A nanobody against a prophage transcriptional regulator from Betaproteobacteria

The nanobody covers a patch of strands and loops on this regulator, with a short helical stretch at one edge. Aromatic side chains and prolines give the patch a largely hydrophobic character, and glutamates, arginines and exposed backbone groups offer polar contacts around them. Every structure and binding effect described here is computed, and none is measured.

The target sequence, possibly a single domain of the protein, is: MPHDEYVLVPRLAVKASAGNGKLVWQVDEKGQRQAFRKAWLERLGMKPEYAATIVADGMSMAPRIEDGDSLVVNYKEHTIASGKVYVFTFAYELFIKRLYRGTDAVRVVSDNPDKSRYPDWQIPAERLNDLTVIARVVAVSGAI

The starting nanobody is: EVQLVESGGGLVQAGGSLRLSCVASGITLGNKLNAWYRQPPGNERDWVATILRGVAFYADSVKGRFTVSRDNAKNTLYLQMNSLEPEDTATYYCWDYSNAIWGQGTLVTVSS

Co-folded model of the target and the binder:
């Protein structure tokens, strides 16, 4: 297989810091990796070297993203564009949600239409220093 | 057996105060995300306040008047509501993000 047609995409690892419990993240170059066609990643609008994977947990982003789905993320994209899905930390917790940037808040939206279980919430401007955007979610795959 | 139970609602005059409680059983609230929402009569459920790992934040309509807190020894979420206005009349619900569960609600009526 020609190596320039495929790239091995590493896992995005998120761990609690030993010292203070803050979440830290890094690309895990030594762990399990997934092969993707280089052209496919480029069609998603990112450089292949910016790609990583993370596994979704829970049903809050259903139906497009379900529990256990593998997500392809651009871990060099850290600026919130309204209506896109991001991996982020807030107050030492990891989230995968759709974000909308307003003038004085970031609205956090679960895509699951069951709003009685997955209501919207907000991060107000005075708490945005507690928000760290890690990556934008660009693709999803999962079992059926 | 997992449930959240709100209490502390009632009738209060404008300018008054109430403290709502939400007792969790079958789960531990811990440092996870918990929130208060409210549903005014005939309206949608609106976000009020959130607490996550000691960080608290509020909807603009309640800032400076309401305070969310959590007592982990009692496994209880609180909402202190001061300077109540008739527009605060609603059924108030607590919510646990981790388990995606709600309490049954407690009615607050603020009279003028």
């Amino acid at each position: 297989m020609p190596h320039d047609e495929y790239v091995l995409v590493p896992r995005l690892a998120v761990k609690a810091s030993a010292g203070n419990g803050k979440l830290v993240w890094q690309v895990d170059e030594k762990g399990q990796r997934q092969a993707f066609r280089k052209a496919w990643l480029e069609r998603l609008g990112m450089k292949p070297e910016y790609a990583a994977t993370i596994v979704a947990d829970g049903m809050s982003m259903a139906p497009r993203i379900e529990d256990g789905d593998s997500l392809v993320v651009n871990y060099k994209e850290h600026t919130i564009a309204s209506g896109k899905v991001y991996v982020f930390t807030f107050a030492y917790e990891l989230f995968i949600k759709r974000l909308y940037r307003g003038t004085d808040a970031v609205r956090v939206v679960s895509d699951n239409p069951d709003k009685s279980r997955y209501p919207d919430w907000q991060i107000p401007a005075e708490r945005l220093n507690d928000l760290t955007v890690i990556a934008r979610v660009v693709a999803v795959s999962g079992a059926i | 057996e997992v449930q959240l139970v709100e209490s502390g609602g009632g009738l209060v005059q404008a300018g008054g105060s109430l403290r709502l409680s939400c007792v969790a059983s079958g789960i531990t609230l811990g440092n996870k995300l918990n929130a208060w929402y409210r549903q005014p009569p005939g309206n949608e459920r609106d976000w009020v306040a959130t607490i996550l790992r000691g960080v608290a934040f509020y909807a603009d309509s309640v800032k400076g008047r309401f305070t969310v807190s959590r007592d982990n020894a009692k496994n209880t979420l609180y909402l202190q509501m001061n300077s109540l206005e008739p527009e605060d009349t609603a059924t108030y619900y607590c919510w646990d993000y981790s388990n995606a569960i709600w309490g049954q609600g407690t009615l607050v009526t603020v009279s003028s």

Residues are numbered sequentially along each chain, without an antibody numbering scheme. In the starting model, the binder's CDR2 lies across target F90 to F95 and reaches W121, P124 and R127. CDR1 meets target E93, F95 and W121, while CDR3 and nearby framework residues cover the target loop from S116 to D120. Each variant is built on the working design, the best so far, and compared with it.

The first variant changes L to M at position 33 in CDR1 and R to N at position 53 in CDR2. L33 rests against target F95 and W121, and R53 lies along target Y92. The pair outperforms the starting design in silico, and both substitutions are carried forward. M33 keeps the same aromatic partners, while N53 stays against Y92 and adds a hydrogen bond to the backbone of target A91. A short amide may suit this loop, though this variant cannot divide the credit between the substitutions.

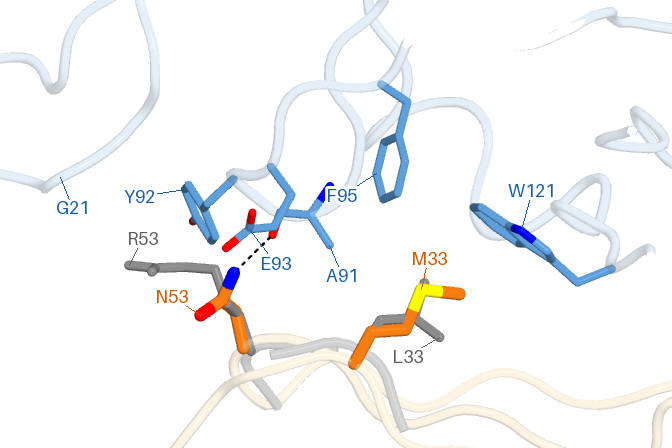
L33M and R53N near target A91, Y92, E93, F95 and W121, with old side chains in gray, new ones in orange and target residues in blue. Only one of the repeated predictions is pictured each time, with dashes for its possible hydrogen bonds; the description keeps to bonds found in a majority of the models.

Next comes N to L at position 34 in CDR1, where the asparagine has no consistent contact with the target. The variant scores above the working design and replaces it. L34 makes no steady contact either, but neighboring contacts shift: binder K32 forms a salt bridge with target E93, L52 trades E93 for F90, and M33 loses F95. The benefit is probably indirect, perhaps through the way the leucine supports the binding loops.

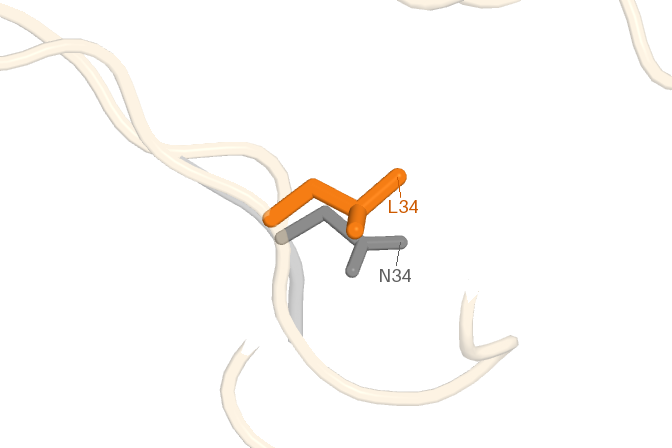
N34L, with no target residue close enough to be drawn.

Two CDR2 substitutions follow together, F to W at position 57 and Y to L at position 58. F57 sits against target F90, W121 and P124, while Y58 only grazes P124. This variant underperforms in silico by a wide margin and is dropped. W57 keeps those partners, reaches A91 and hydrogen-bonds to the backbone of Q122, and L58 still only grazes P124. Elsewhere, binder K32 loses its salt bridge and L52 leaves F90. The larger ring may disturb the fit, but the loss of Y58 could also be responsible.

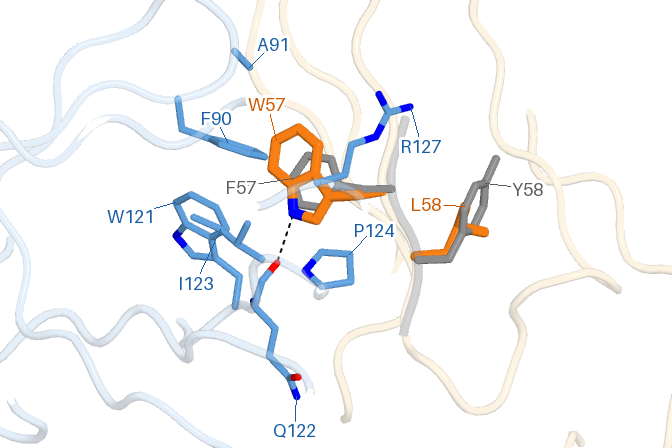
F57W and Y58L beside target F90, A91, W121, Q122 and P124.

A reversion, N to R at position 53, replaces an amide that now hydrogen-bonds to both the A91 backbone and E93 of the target. The result scores far below the working design, so N53 stays. R53 keeps the backbone bond, lies along Y92 and forms a salt bridge with E93, while binder K32 loses its own bridge to that glutamate. The long arginine may be competing with K32. The result also suggests that N53 contributed to the first variant's gain.

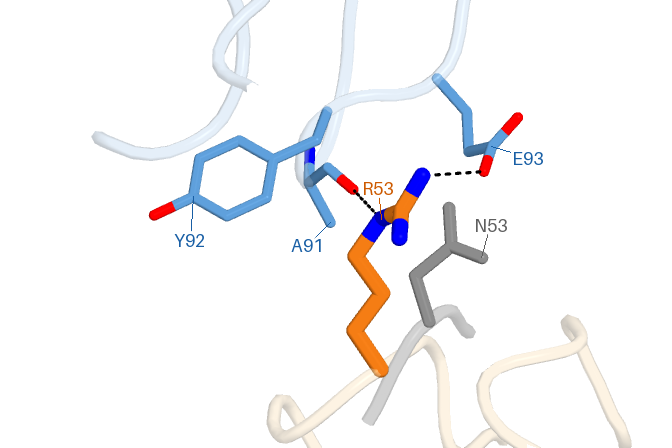
N53R beside target A91, Y92 and E93.

The next substitution is A to T at position 56 in CDR2, where the alanine's backbone hydrogen-bonds to target R127. The variant scores about level with the working design and is not adopted. T56 makes the same bond and adds nothing, as might be expected when the contact belongs to the main chain.

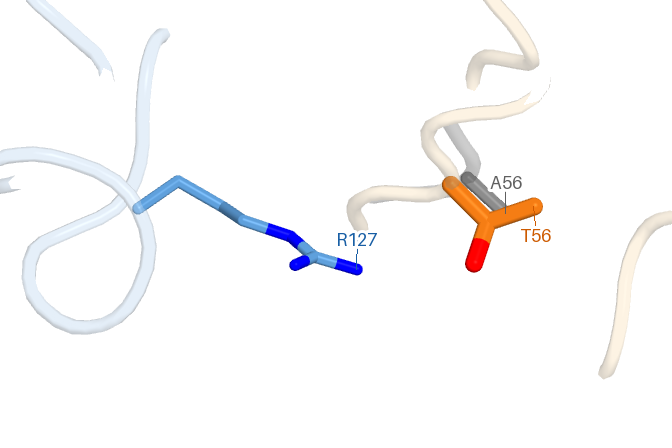
A56T next to target R127.

In CDR3, S to D at position 98 alters a residue with no lasting target contact. It outperforms the working design in silico and is carried forward. D98 also stays clear of the target. Binder W102 gains a further hydrogen bond to target S116, and L52 loses touch with F90. An effect on CDR3 shape or overall charge is possible, but the contacts do not clearly explain the gain.

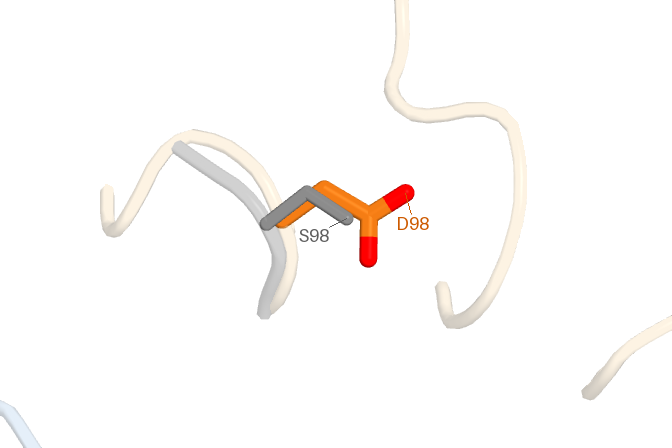
S98D, with no target residue near enough to appear.

Another variant makes N to D at position 53, where the asparagine touches target Y92 and hydrogen-bonds to E93 and the A91 backbone. It scores far below the working design and is discarded. D53 loses both hydrogen bonds and places its negative charge close to E93. Aspartate has nearly the shape of asparagine but lacks the amide's donor group, so lost bonding and charge repulsion are both likely causes.

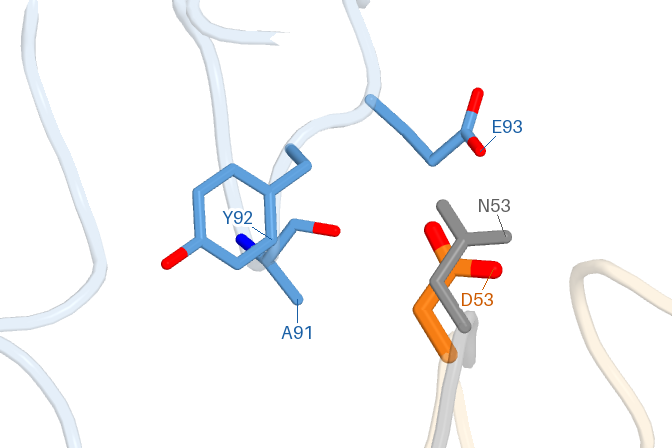
N53D facing target A91, Y92 and E93.

N to A at position 53 cuts back the same side chain, with its contacts to target A91, Y92 and E93, to a methyl group. The variant underperforms heavily in silico, and N53 is retained. The prediction gives no reliable placement for this binder, so new contacts cannot be read. Since alanine brings neither charge nor bulk, the amide itself appears to be needed.

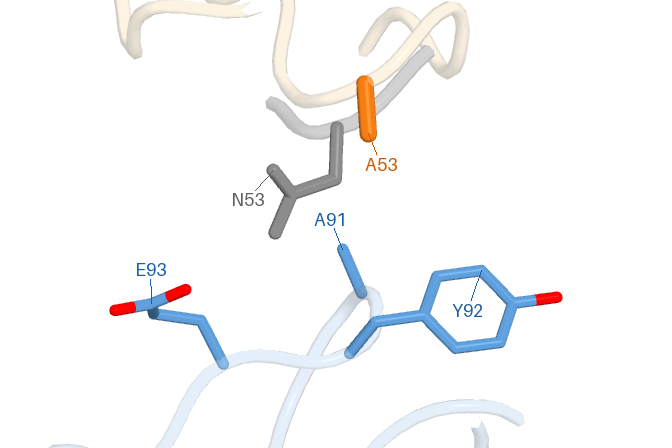
N53A laid onto the earlier design's pose, near target A91, Y92 and E93.

Back in CDR3, A to I at position 100 enlarges a residue that just brushes target R117. The computed outcome is essentially unchanged, and the working design keeps its alanine. I100 settles against R117, while binder W102 loses the added hydrogen bond to S116. The two effects may offset each other, or this contact may simply matter little.

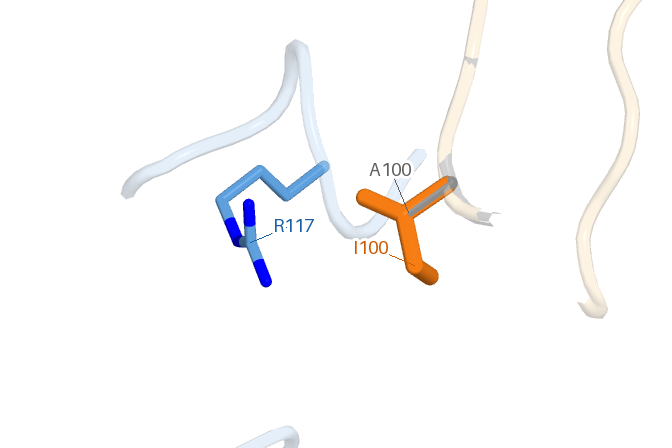
A100I alongside target R117.

That substitution, A to I at position 100, is then paired with F to Y at position 57. A100 skims target R117, and F57 nestles among F90, W121 and P124. Together they score far below the working design, and neither is kept. The binder's position on the target becomes uncertain. Because I100 alone is neutral on the same background, the tyrosine is the likely cause, perhaps because its hydroxyl is hard to accommodate in a close, hydrophobic site.

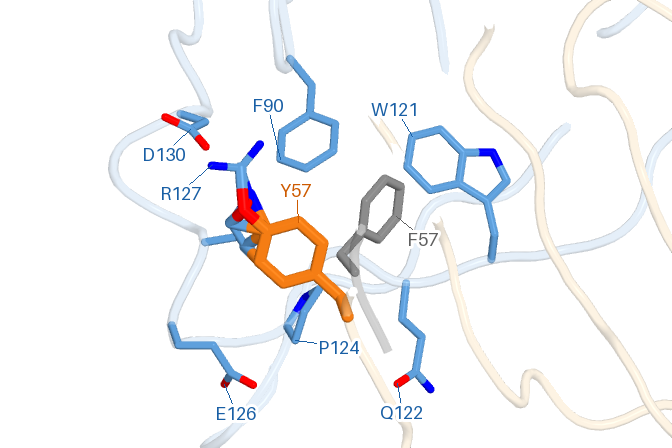
F57Y among target F90, W121, Q122, P124 and R127.

N to L at position 53 puts a nonpolar side chain of similar size in place of the amide that meets target A91, Y92 and E93. In silico this variant underperforms severely and is set aside. No dependable binding arrangement emerges. Taken with arginine, aspartate and alanine, leucine suggests that the site favors a side chain that is at once short, neutral and able to donate hydrogen bonds.

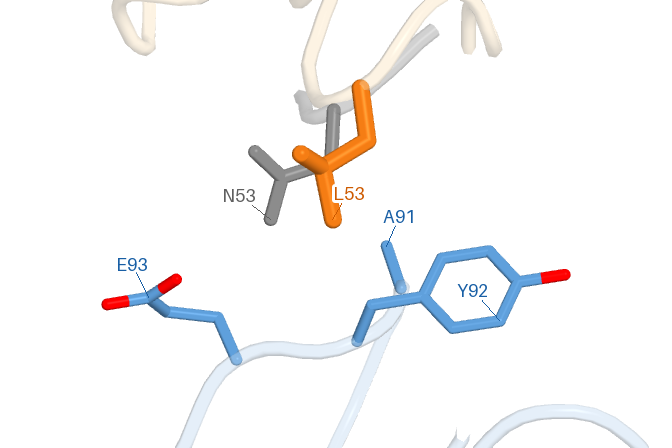
N53L superimposed on the earlier design's pose, beside target A91, Y92 and E93.

The following variant combines M to L at position 33 with V to Y at position 55 in CDR2. M33 touches target W121, and V55 touches A91. The combination lands far below the working design and is not carried forward. L33 still meets W121, but Y55 contacts Y92 instead of A91. Binder L52 also loses F95, W95 loses R117, and W102 loses its added bond to S116. The bulky tyrosine may shift the binder, although neither substitution is tested alone.

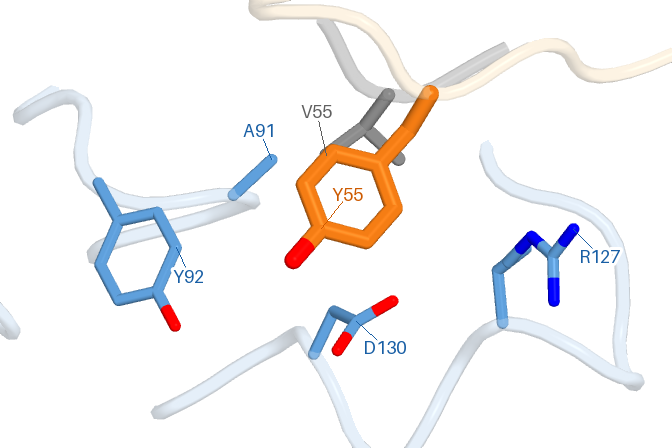
V55Y near target A91, Y92 and R127.

A to P at position 56 revisits the residue whose backbone bonds to target R127. The variant scores on a par with the working design, which stays as it is. The bond survives, and binder D60 comes near the like-charged target E126. Proline has no backbone NH, so the bond presumably uses the carbonyl, which alanine, threonine and proline all supply.

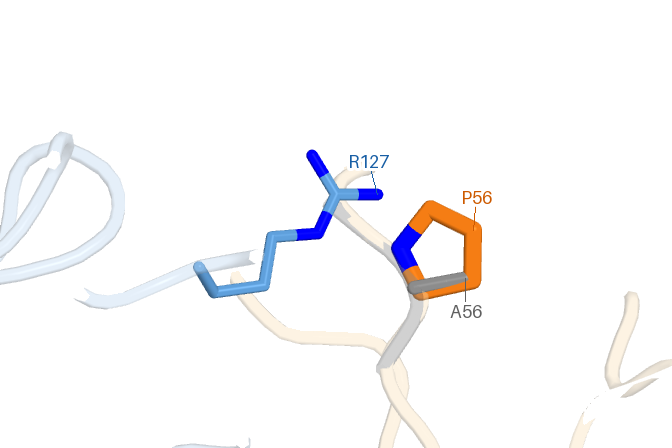
A56P next to target R127.

Another CDR2 pair is V to D at position 55 and Y to F at position 58. V55 leans on target A91, and Y58 has only a glancing contact with P124. This variant underperforms the working design in silico, though less drastically than the other losing variants, and is dropped. D55 forms a salt bridge with target R127 but gives up A91, and the bond from binder A56 to R127 disappears. F58 remains marginal. The salt bridge may not repay the contacts it displaces, though a cost from F58 cannot be excluded.

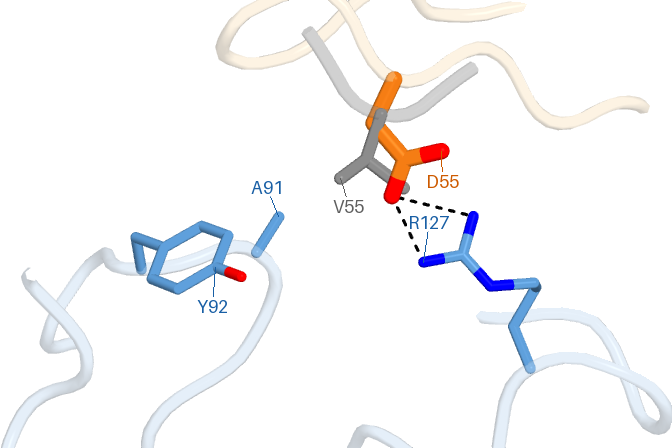
V55D near target A91, Y92 and R127.

F to E at position 57 exchanges the ring lying against target F90, W121 and P124 for a carboxylate. The variant scores far below the working design and is rejected. The model cannot place the binder with confidence. Glutamate probably gives up the ring's packing while pushing a charge into hydrophobic surroundings.

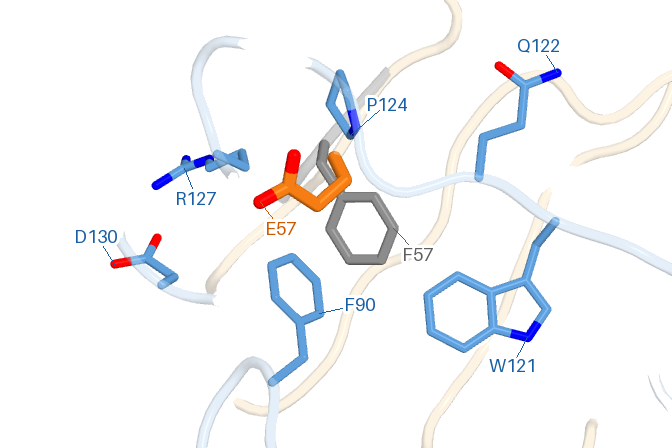
F57E laid onto the earlier design's pose, among target F90, W121, P124 and R127.

The best design overall is the one reached with S to D at position 98, which also carries M33, L34 and N53. It scores far above the starting design, and its modelled interface is confident. Its sequence is: EVQLVESGGGLVQAGGSLRLSCVASGITLGNKMLAWYRQPPGNERDWVATILNGVAFYADSVKGRFTVSRDNAKNTLYLQMNSLEPEDTATYYCWDYDNAIWGQGTLVTVSS

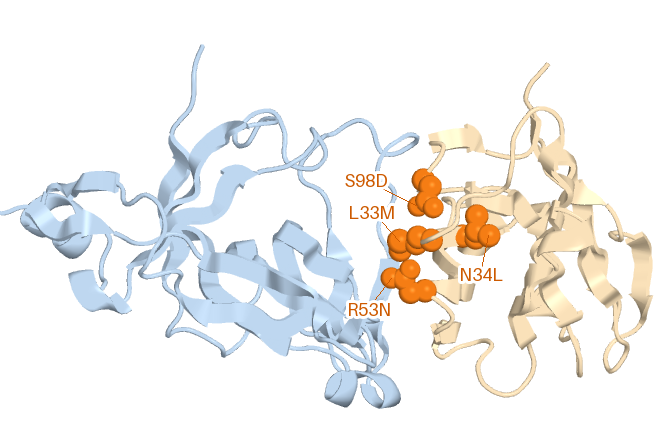
The final complex, with the target in pale blue, the binder in pale orange and side chains that differ from the start as orange spheres.

For this target, the predictions favor two CDR2 features most clearly. One is phenylalanine at binder position 57, against target F90, W121 and P124. The other is asparagine at 53, bonding to target E93 and the A91 backbone. Around them, the model places hydrophobic binder residues M33 on W121, L52 on A91 and F95, and V55 on A91. Binder K32 and K63 form salt bridges with target E93 and E126, while Y37, W47, W95 and W102 cover the target from S116 to Q122, although none of these six is varied.

The predictions also favor leucine at binder position 34 and aspartate at 98, both apparently acting indirectly. Position 56 tolerates threonine or proline, and 100 tolerates isoleucine, without gain. They disfavor charged or nonpolar replacements at 53, a charge or hydroxyl at 57 and, less certainly because the substitutions come in pairs, tryptophan at 57 and tyrosine or aspartate at 55. A new salt bridge or extra contact is not enough here to improve predicted binding, particularly when it displaces an existing one.